# A minibinder against a Streptosporangiaceae anti-sigma factor antagonist

The target, an anti-sigma factor antagonist: MTSQRQHLPVLAVSATLRDGVSIIHVAGELDLATAPTLRRHLRAATLPSAPPVLIVDVREVSFCDSVGLSELVLALHRSQTGGQRPMLSGQHRSLERPLYRTGLHNAFERHASCDAALRQVGVEAD

The starting 64-residue binder: SLERVVRLRIPKKNFGLPVEESGPPQELRLHFPGSDRDLILRYELVSKDTVEIEFIVVRKDDAQ

This is the structural model for those sequences.
């Protein structure tokens, strides 16, 4: 990239594995452009070989539109129907409001932080 | 234009919007500032205790 403005990733997704828990850390923007990246990571985290608990940590999500919301909700639903225990942690204005407006704010287990979610399932934080 | 439909079923008790017991599916259009796409939420009871919800992603310039 020689004459273009610096291009930074709009979405970063990483995974951390703990005793029986998969933690998917999501940072940045959830929209049409980034939905395929989110889908790929969440699909991997919901395979039959995946841990029984899934925490999707959304503390660092800065933007979410209808495409991003639909992708996230679909993944959590697939986790739940597939026999996992999905949890959202760290939700804030970018996700709290769309989830509330769609009537889905209580559709999935939620916790204030990843540490709180881990405590709920008996895994030591850090 | 219609870009994506996501369908899910959840317990009625976990759904935060009022649901009519009979009649056609209810619809709600949600606008998303900063995006050229909106959401049409369509939902209905499919049994006494279960709501089916469709997320229909549309461009803002499409008819409602």
């Amino acid at each position: 990239m020689t004459s273009q403005r610096q291009h930074l990733p709009v979405l970063a997704v990483s995974a951390t594995l703990r005793d029986g828990v998969s933690i998917i850390h999501v940072a940045g923007e959830l929209d049409l452009a980034t939905a395929p990246t989110l889908r790929r990571h969440l699909r991997a985290a919901t395979l039959p070989s995946a841990p029984p608990v899934l925490i999707v940590d959304v503390r660092e999500v800065s933007f979410c539109d209808s495409v991003g919301l639909s992708e996230l909700v679909l993944a959590l639903h697939r986790s739940q129907t597939g026999g996992q225990r999905p949890m959202l942690s760290g939700q804030h204005r970018s996700l709290e409001r769309p989830l509330y407006r769609t009537g889905l704010h209580n559709a999935f287990e939620r916790h204030a932080s990843c540490d709180a979610a881990l405590r709920q399932v008996g895994v030591e934080a850090d | 234009s219609l870009e994506r439909v996501v369908r899910l079923r959840i317990p009625k008790k976990n759904f935060g919007l009022p649901v009519e017991e009979s009649g056609p599916p209810q619809e709600l259009r949600l606008h998303f500032p900063g995006s050229d796409r909106d959401l049409i939420l369509r939902y209905e009871l499919v049994s006494k205790d279960t709501v089916e919800i469709e997320f229909i992603v549309v461009r803002k310039d499409d008819a409602q």

The site centers on a target helix running from Ser66 to His77. The target's Leu32 and Asp65 lie near its start, and Arg101, Thr102, Gly103 and Leu104 form a neighboring patch. The binder covers this surface with four strands and their loops.

Every structure and binding outcome here comes from computation rather than experiment. Mutations are always in the binder, and the residues they are said to contact are the target's.

## The first two strands

Step 1 puts lysine in place of Arg9, which only grazes His77. The binder is predicted to bind no differently, so the starting design remains the running best. Lysine keeps both the positive charge and the glancing contact.

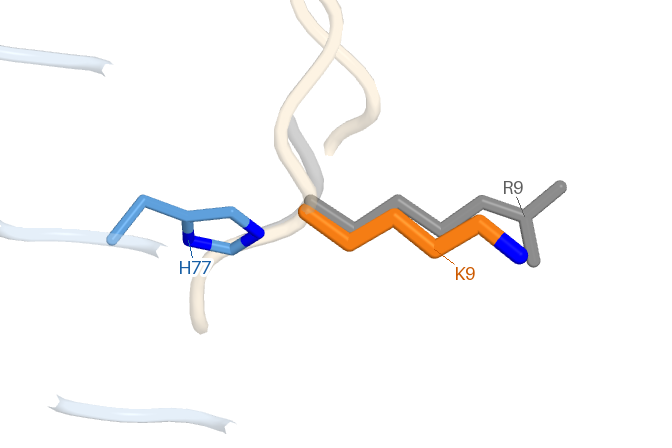
Lysine in place of Arg9 beside target His77, with the old side chain gray, the new one orange and target residues blue. Here and below, any dashes link polar atoms that lie close in one sampled model; the text goes by what most predictions agree on, which may be fewer bonds.

Step 2 combines leucine in place of Arg9 with glutamine in place of Phe15, a loop residue resting on Gly103. Modelled association is strongly disfavored relative to the running best, and no reliable pose emerges. Glycine leaves backbone exposed for a ring to cover, so losing phenylalanine may be costly, but neither mutation is tested alone.

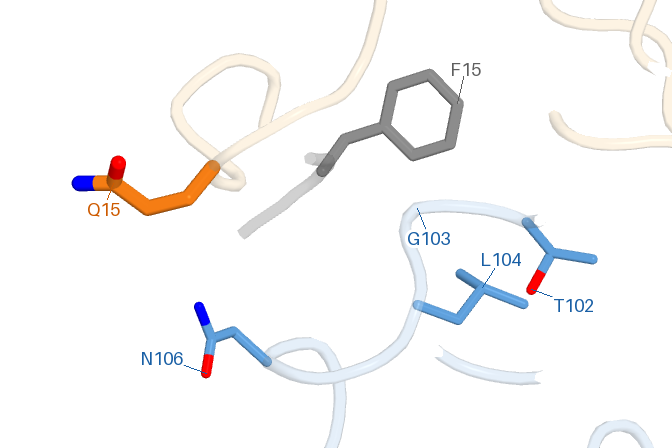
Glutamine in place of Phe15, laid onto the earlier pose, with target Thr102, Gly103, Leu104 and Asn106.

Step 3 pairs lysine in place of Arg9 with isoleucine in place of Leu30, which lies against Arg101 and Thr102. Of the two designs, the better predicted binder is the variant, and both mutations carry forward. Lysine alone is neutral, which points to isoleucine. Its partners are unchanged, but its beta-branched shape may steady the second strand.

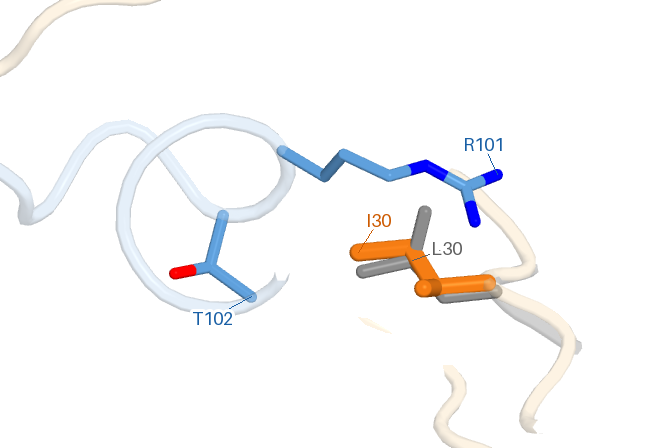
Isoleucine in place of Leu30, with target Arg101 and Thr102.

Step 4 tries isoleucine in place of Leu8, which meets Val73 and His77 from the first strand. Think of it as neutral for predicted binding; leucine stays. Isoleucine reaches the same partners, suggesting that either aliphatic shape serves.

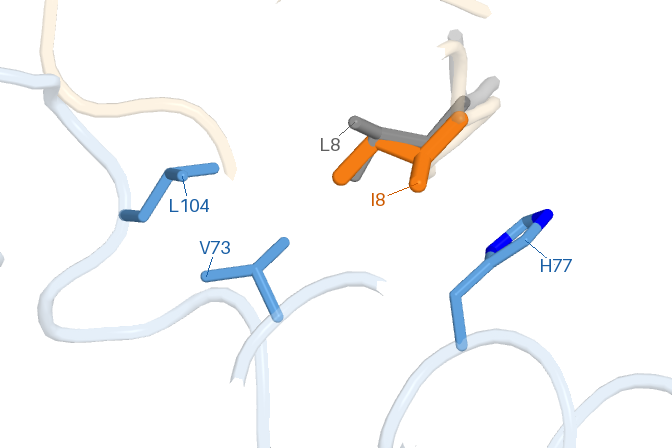
Isoleucine in place of Leu8, with target Val73, His77 and Leu104.

## Along the target's central helix

Step 5 brings aspartate in place of Ser35, which hydrogen-bonds to Asp65, and tyrosine in place of Arg37, which skims Leu32, Ser66 and Val67. The modelled complex is about equally stable, and neither is kept. Tyrosine settles against Leu32 and Val67, while aspartate hydrogen-bonds to Ser66. Those gains may be offset by repulsion from Asp65 and the loss of binder Asp38's backbone hydrogen bond to Ser66.

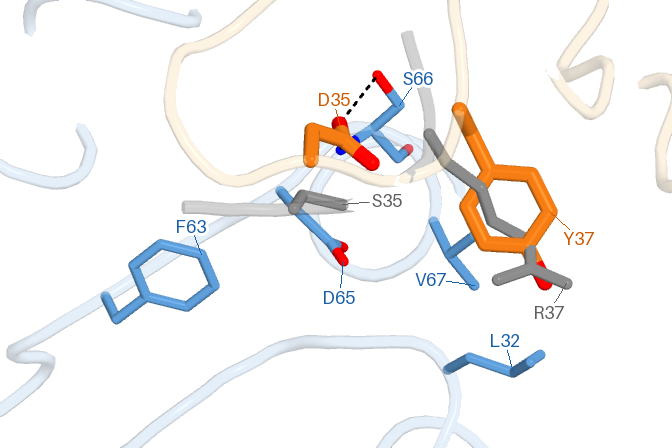
Aspartate in place of Ser35 and tyrosine in place of Arg37, with target Leu32, Asp65, Ser66 and Val67.

Step 6 puts tyrosine in place of Val6, glutamine in place of Leu8, asparagine in place of Leu17 and tyrosine in place of Asp38. The valine touches Leu74, Leu8 meets Val73 and His77, Leu17 covers Thr102 and Gly103, and the aspartate's backbone bonds to Ser66. Together they make predicted binding far worse, with no dependable pose. Turning two nonpolar contacts polar is a plausible cause, though the effects cannot be separated.

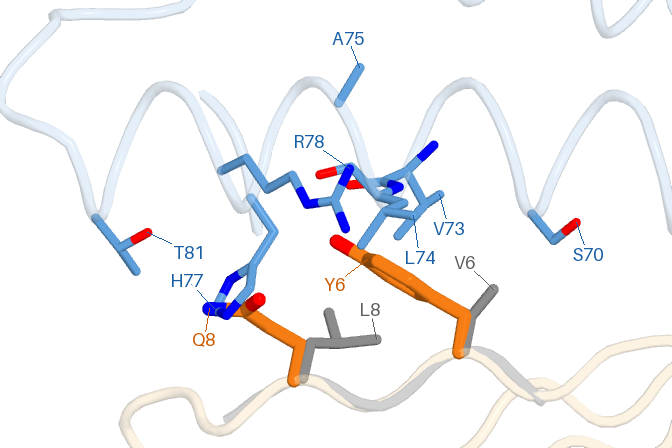
Glutamine in place of Leu8 and tyrosine in place of Val6, laid onto the earlier pose, with target Ser70, Val73, Leu74 and His77.

## Around the target's Arg101 and His77

Step 7 sets phenylalanine in place of Ile30, against Arg101 and Thr102. Computed association is disfavored relative to the running best. The ring keeps both partners, so contacts alone do not explain it. Isoleucine outperforms both leucine and phenylalanine, consistent with a preference for beta branching.

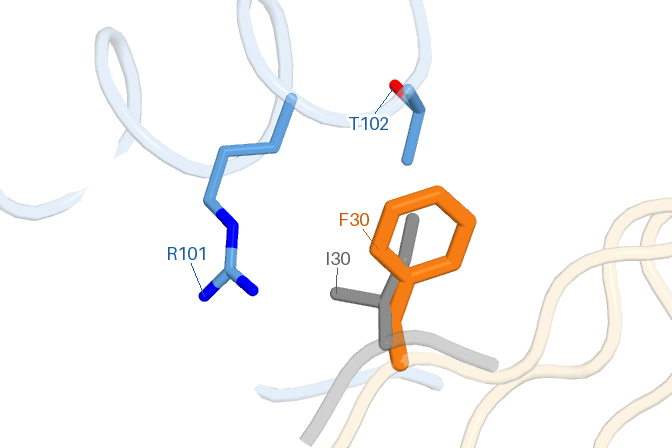
Phenylalanine in place of Ile30, with target Arg101 and Thr102.

Step 8 tries glutamate in place of Lys9, at the fringe of His77. Of the two, the running best is the better predicted binder. Glutamate grazes His77 just as lightly. Since arginine and lysine perform alike, the charge reversal may be responsible.

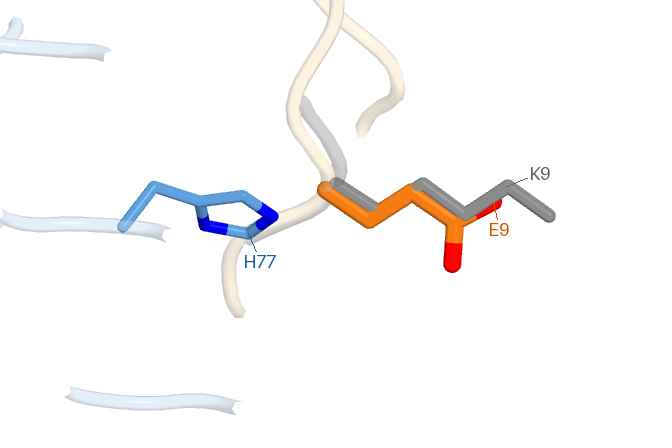
Glutamate in place of Lys9, with target His77.

Step 9 puts glutamate in place of Leu8, over Val73 and His77, and methionine in place of Leu17, over Thr102 and Gly103. This amounts to a large downgrade in predicted binding. The binder adopts a different pose, with glutamate hydrogen-bonding to Ser66 and methionine against Leu74. The cost of burying a charge by Val73 could drive that shift, although methionine may contribute.

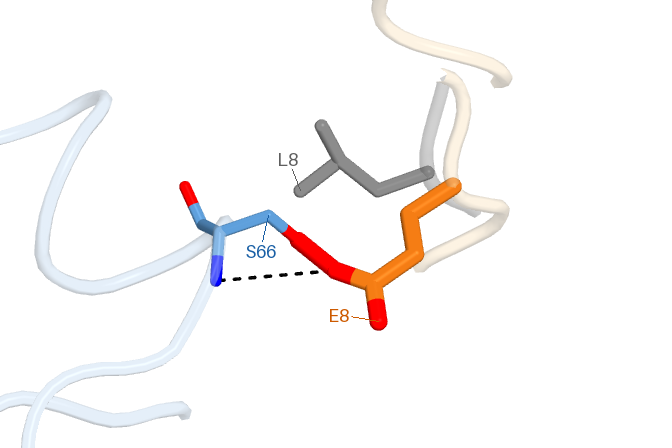
Glutamate in place of Leu8 beside target Ser66, with the old binder laid onto the new pose.

Step 10 combines glutamate in place of Lys9 with lysine in place of His31, a loop residue whose backbone hydrogen-bonds to Arg101. The modelled complex is less stable. The backbone bond survives, and glutamate's effect on its own may suffice to explain the decline.

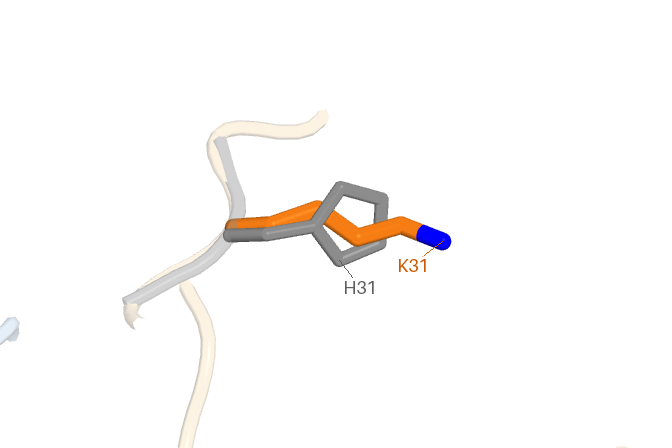
Lysine in place of His31, with no target residue near enough to draw.

## Across the binder's sheet

Step 11 puts leucine in place of Phe55, which reaches from the fourth strand to Leu69, Ser70, Val73 and Leu104. This makes the binder bind better in the model, and it becomes the running best. Leucine retains Val73 and Leu104, while binder Val6 gains Ser70 and binder Ile10 gains Ala107. The smaller side chain may let the sheet sit closer, though that Val6 contact also appears in variants that bring no improvement.

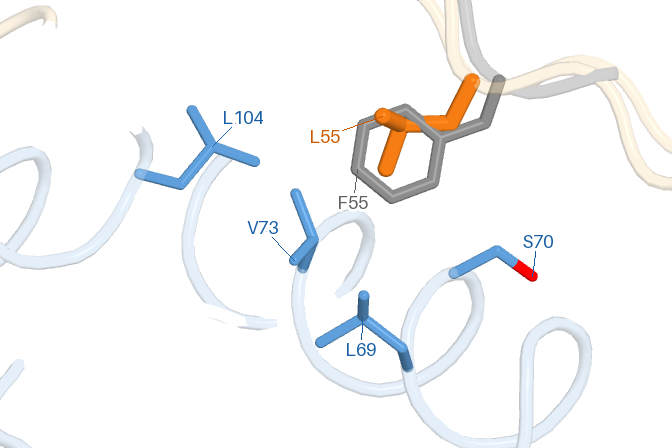
Leucine in place of Phe55, with target Leu69, Ser70, Val73 and Leu104.

Step 12 introduces histidine in place of Arg4, proline in place of Asn14, methionine in place of Leu17 and arginine in place of Ile30. Arg4 forms a salt bridge with Glu71 and a hydrogen bond with Ser70, despite the target's nearby Arg39. Asn14 brushes the Gly103 loop, and Leu17 and Ile30 both touch Thr102. Predicted association is heavily disfavored, and the pose is uncertain. A lost salt bridge, a constrained loop or a positive charge facing Arg101 could each contribute.

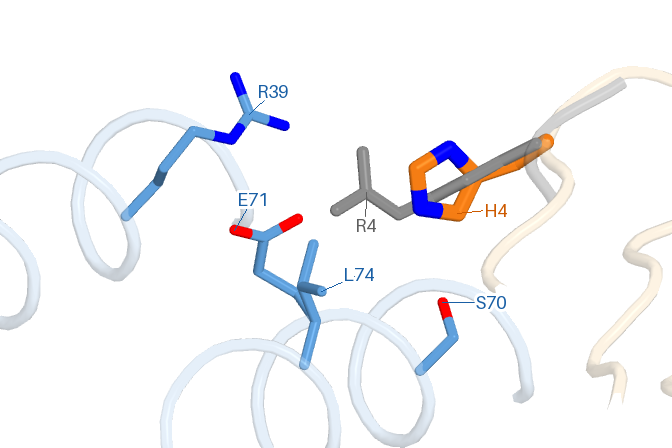
Histidine in place of Arg4, with target Arg39, Ser70, Glu71 and Leu74.

## Around the target's Ser66, Val67 and Leu32

Step 13 pairs lysine in place of Pro24, which has no lasting target contact, with alanine in place of Val57, which rests on Ser66 and Val67. Neither design is the better predicted binder, so the running best stands. Lysine stays off the target and alanine keeps both partners, suggesting that a methyl group is enough there.

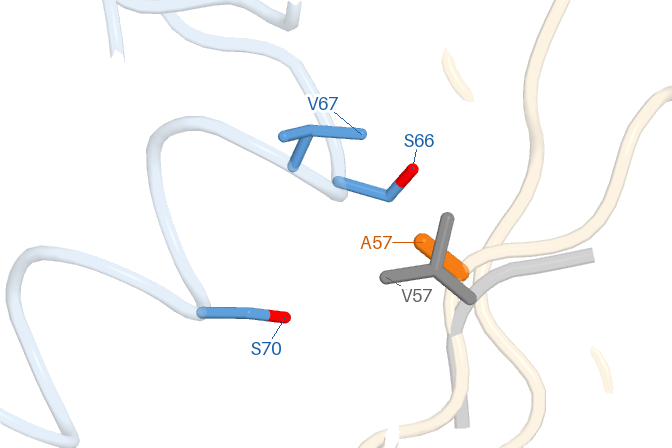
Alanine in place of Val57, with target Ser66, Val67 and Ser70.

Step 14 repeats alanine in place of Val57, adding valine in place of Leu2, alanine in place of Glu27 and leucine in place of Arg37. Leu2 and Glu27 lack steady partners, and Arg37 only skims Leu32, Ser66 and Val67. Think of the set as an upgrade to predicted binding; all four carry forward. The new leucine and binder Arg4 now lean on Val67, and binder Glu3 reaches Leu32, while binder Ser35 releases Asp65. Better nonpolar cover of Val67 is a plausible reason, but no mutation can take sole credit.

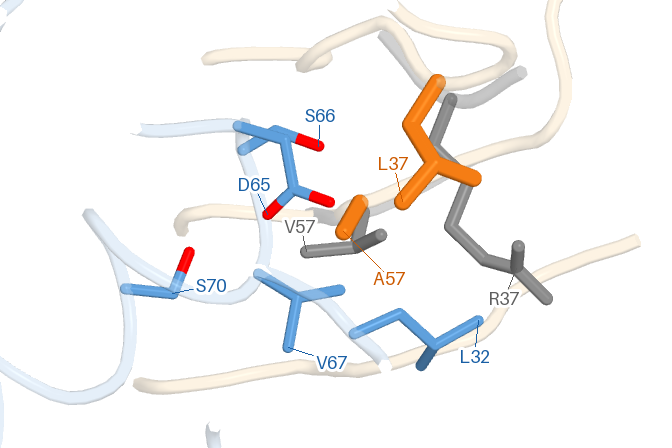
Alanine in place of Val57 and leucine in place of Arg37, with target Leu32, Asp65, Ser66 and Val67.

Step 15 tries asparagine in place of Leu37, on Val67. The computed complex is about as stable, and leucine stays. Asparagine makes only light contact and binder Arg4 leaves Val67, but binder Ser35 regains its hydrogen bond to Asp65. The two arrangements may trade evenly, so leucine itself appears dispensable.

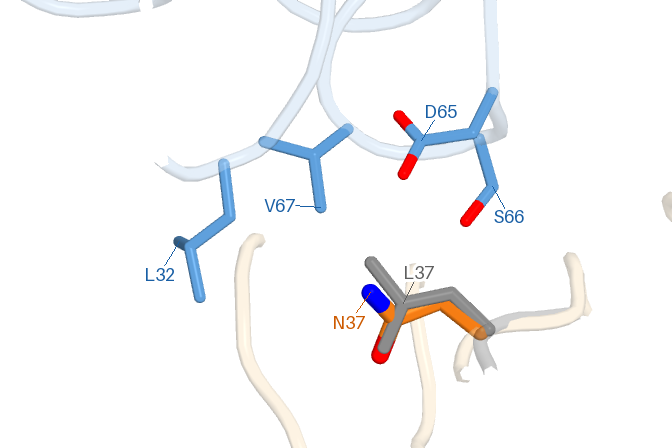
Asparagine in place of Leu37, with target Leu32, Asp65, Ser66 and Val67.

Step 16 puts threonine in place of Glu3, which lies against Leu32. This makes predicted binding worse. Threonine merely brushes Val67, and binder Arg4 loses its contact there. The shorter side chain probably cannot span the gap to Leu32.

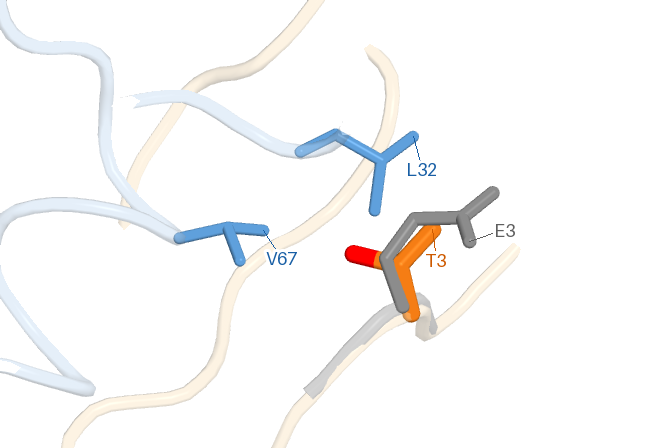
Threonine in place of Glu3, with target Leu32 and Val67.

Step 17 brings asparagine in place of Glu3, phenylalanine in place of Leu8, leucine in place of Phe32 and leucine in place of Ile53. Glu3 touches Leu32, Leu8 meets Val73 and His77, Phe32 covers Cys64, Asp65, Ser66 and Pro98, and Ile53 grazes Leu104. Modelled association is strongly disfavored relative to the running best, with no convincing pose. Crowding at position 8 or losing the ring at 32 could be responsible, but neither is isolated.

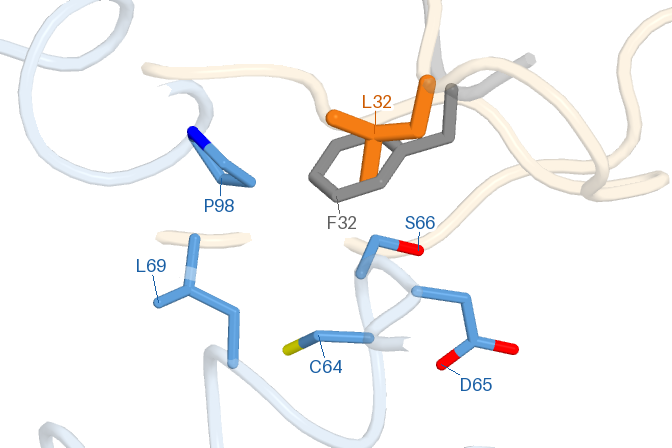
Leucine in place of Phe32, with target Cys64, Asp65, Ser66, Leu69 and Pro98.

## The whole interface

The overall best design comes from step 14 and is predicted to bind far better than the start. It carries Val2, Lys9, Ala27, Ile30, Leu37, Leu55 and Ala57.

Its sequence: SVERVVRLKIPKKNFGLPVEESGPPQALRIHFPGSDLDLILRYELVSKDTVEIELIAVRKDDAQ

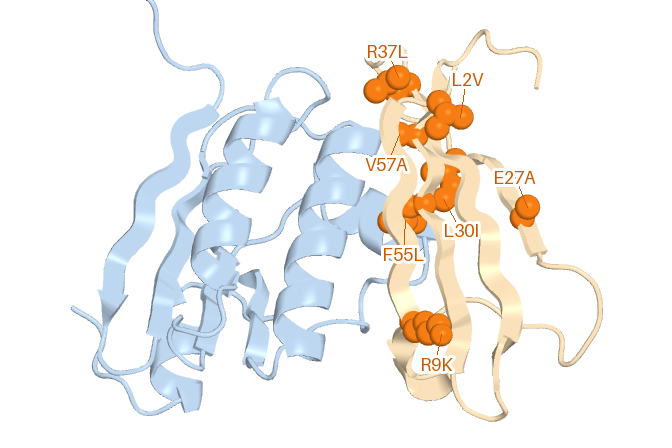
The final complex, with the target pale blue, the binder pale orange and side chains that differ from the start as orange spheres.

The predictions favor a sheet of modestly sized nonpolar side chains. Binder position 55 prefers leucine to phenylalanine against Val73 and Leu104, and position 30 prefers isoleucine against Arg101 and Thr102. Position 8 accepts leucine or isoleucine, 57 accepts valine or alanine, and 37 accepts leucine or asparagine. At the rim, the models favor glutamate over threonine at 3, and lysine or arginine over glutamate at 9.

The best design also keeps binder Arg4 paired with target Glu71, binder Val6 on target Leu74, binder Phe15 and Leu17 around target Gly103, and binder Phe32 against target Pro98. Backbone hydrogen bonds from binder Gly16, His31 and Asp38 support them. Mutations at 4, 6, 15, 17 and 32 come only in combinations, so their individual importance is inferred. Those combinations all fare far worse in the models, which argues against removing the loop aromatics or the salt bridge, or putting polar or charged side chains at 8, 17 or 30.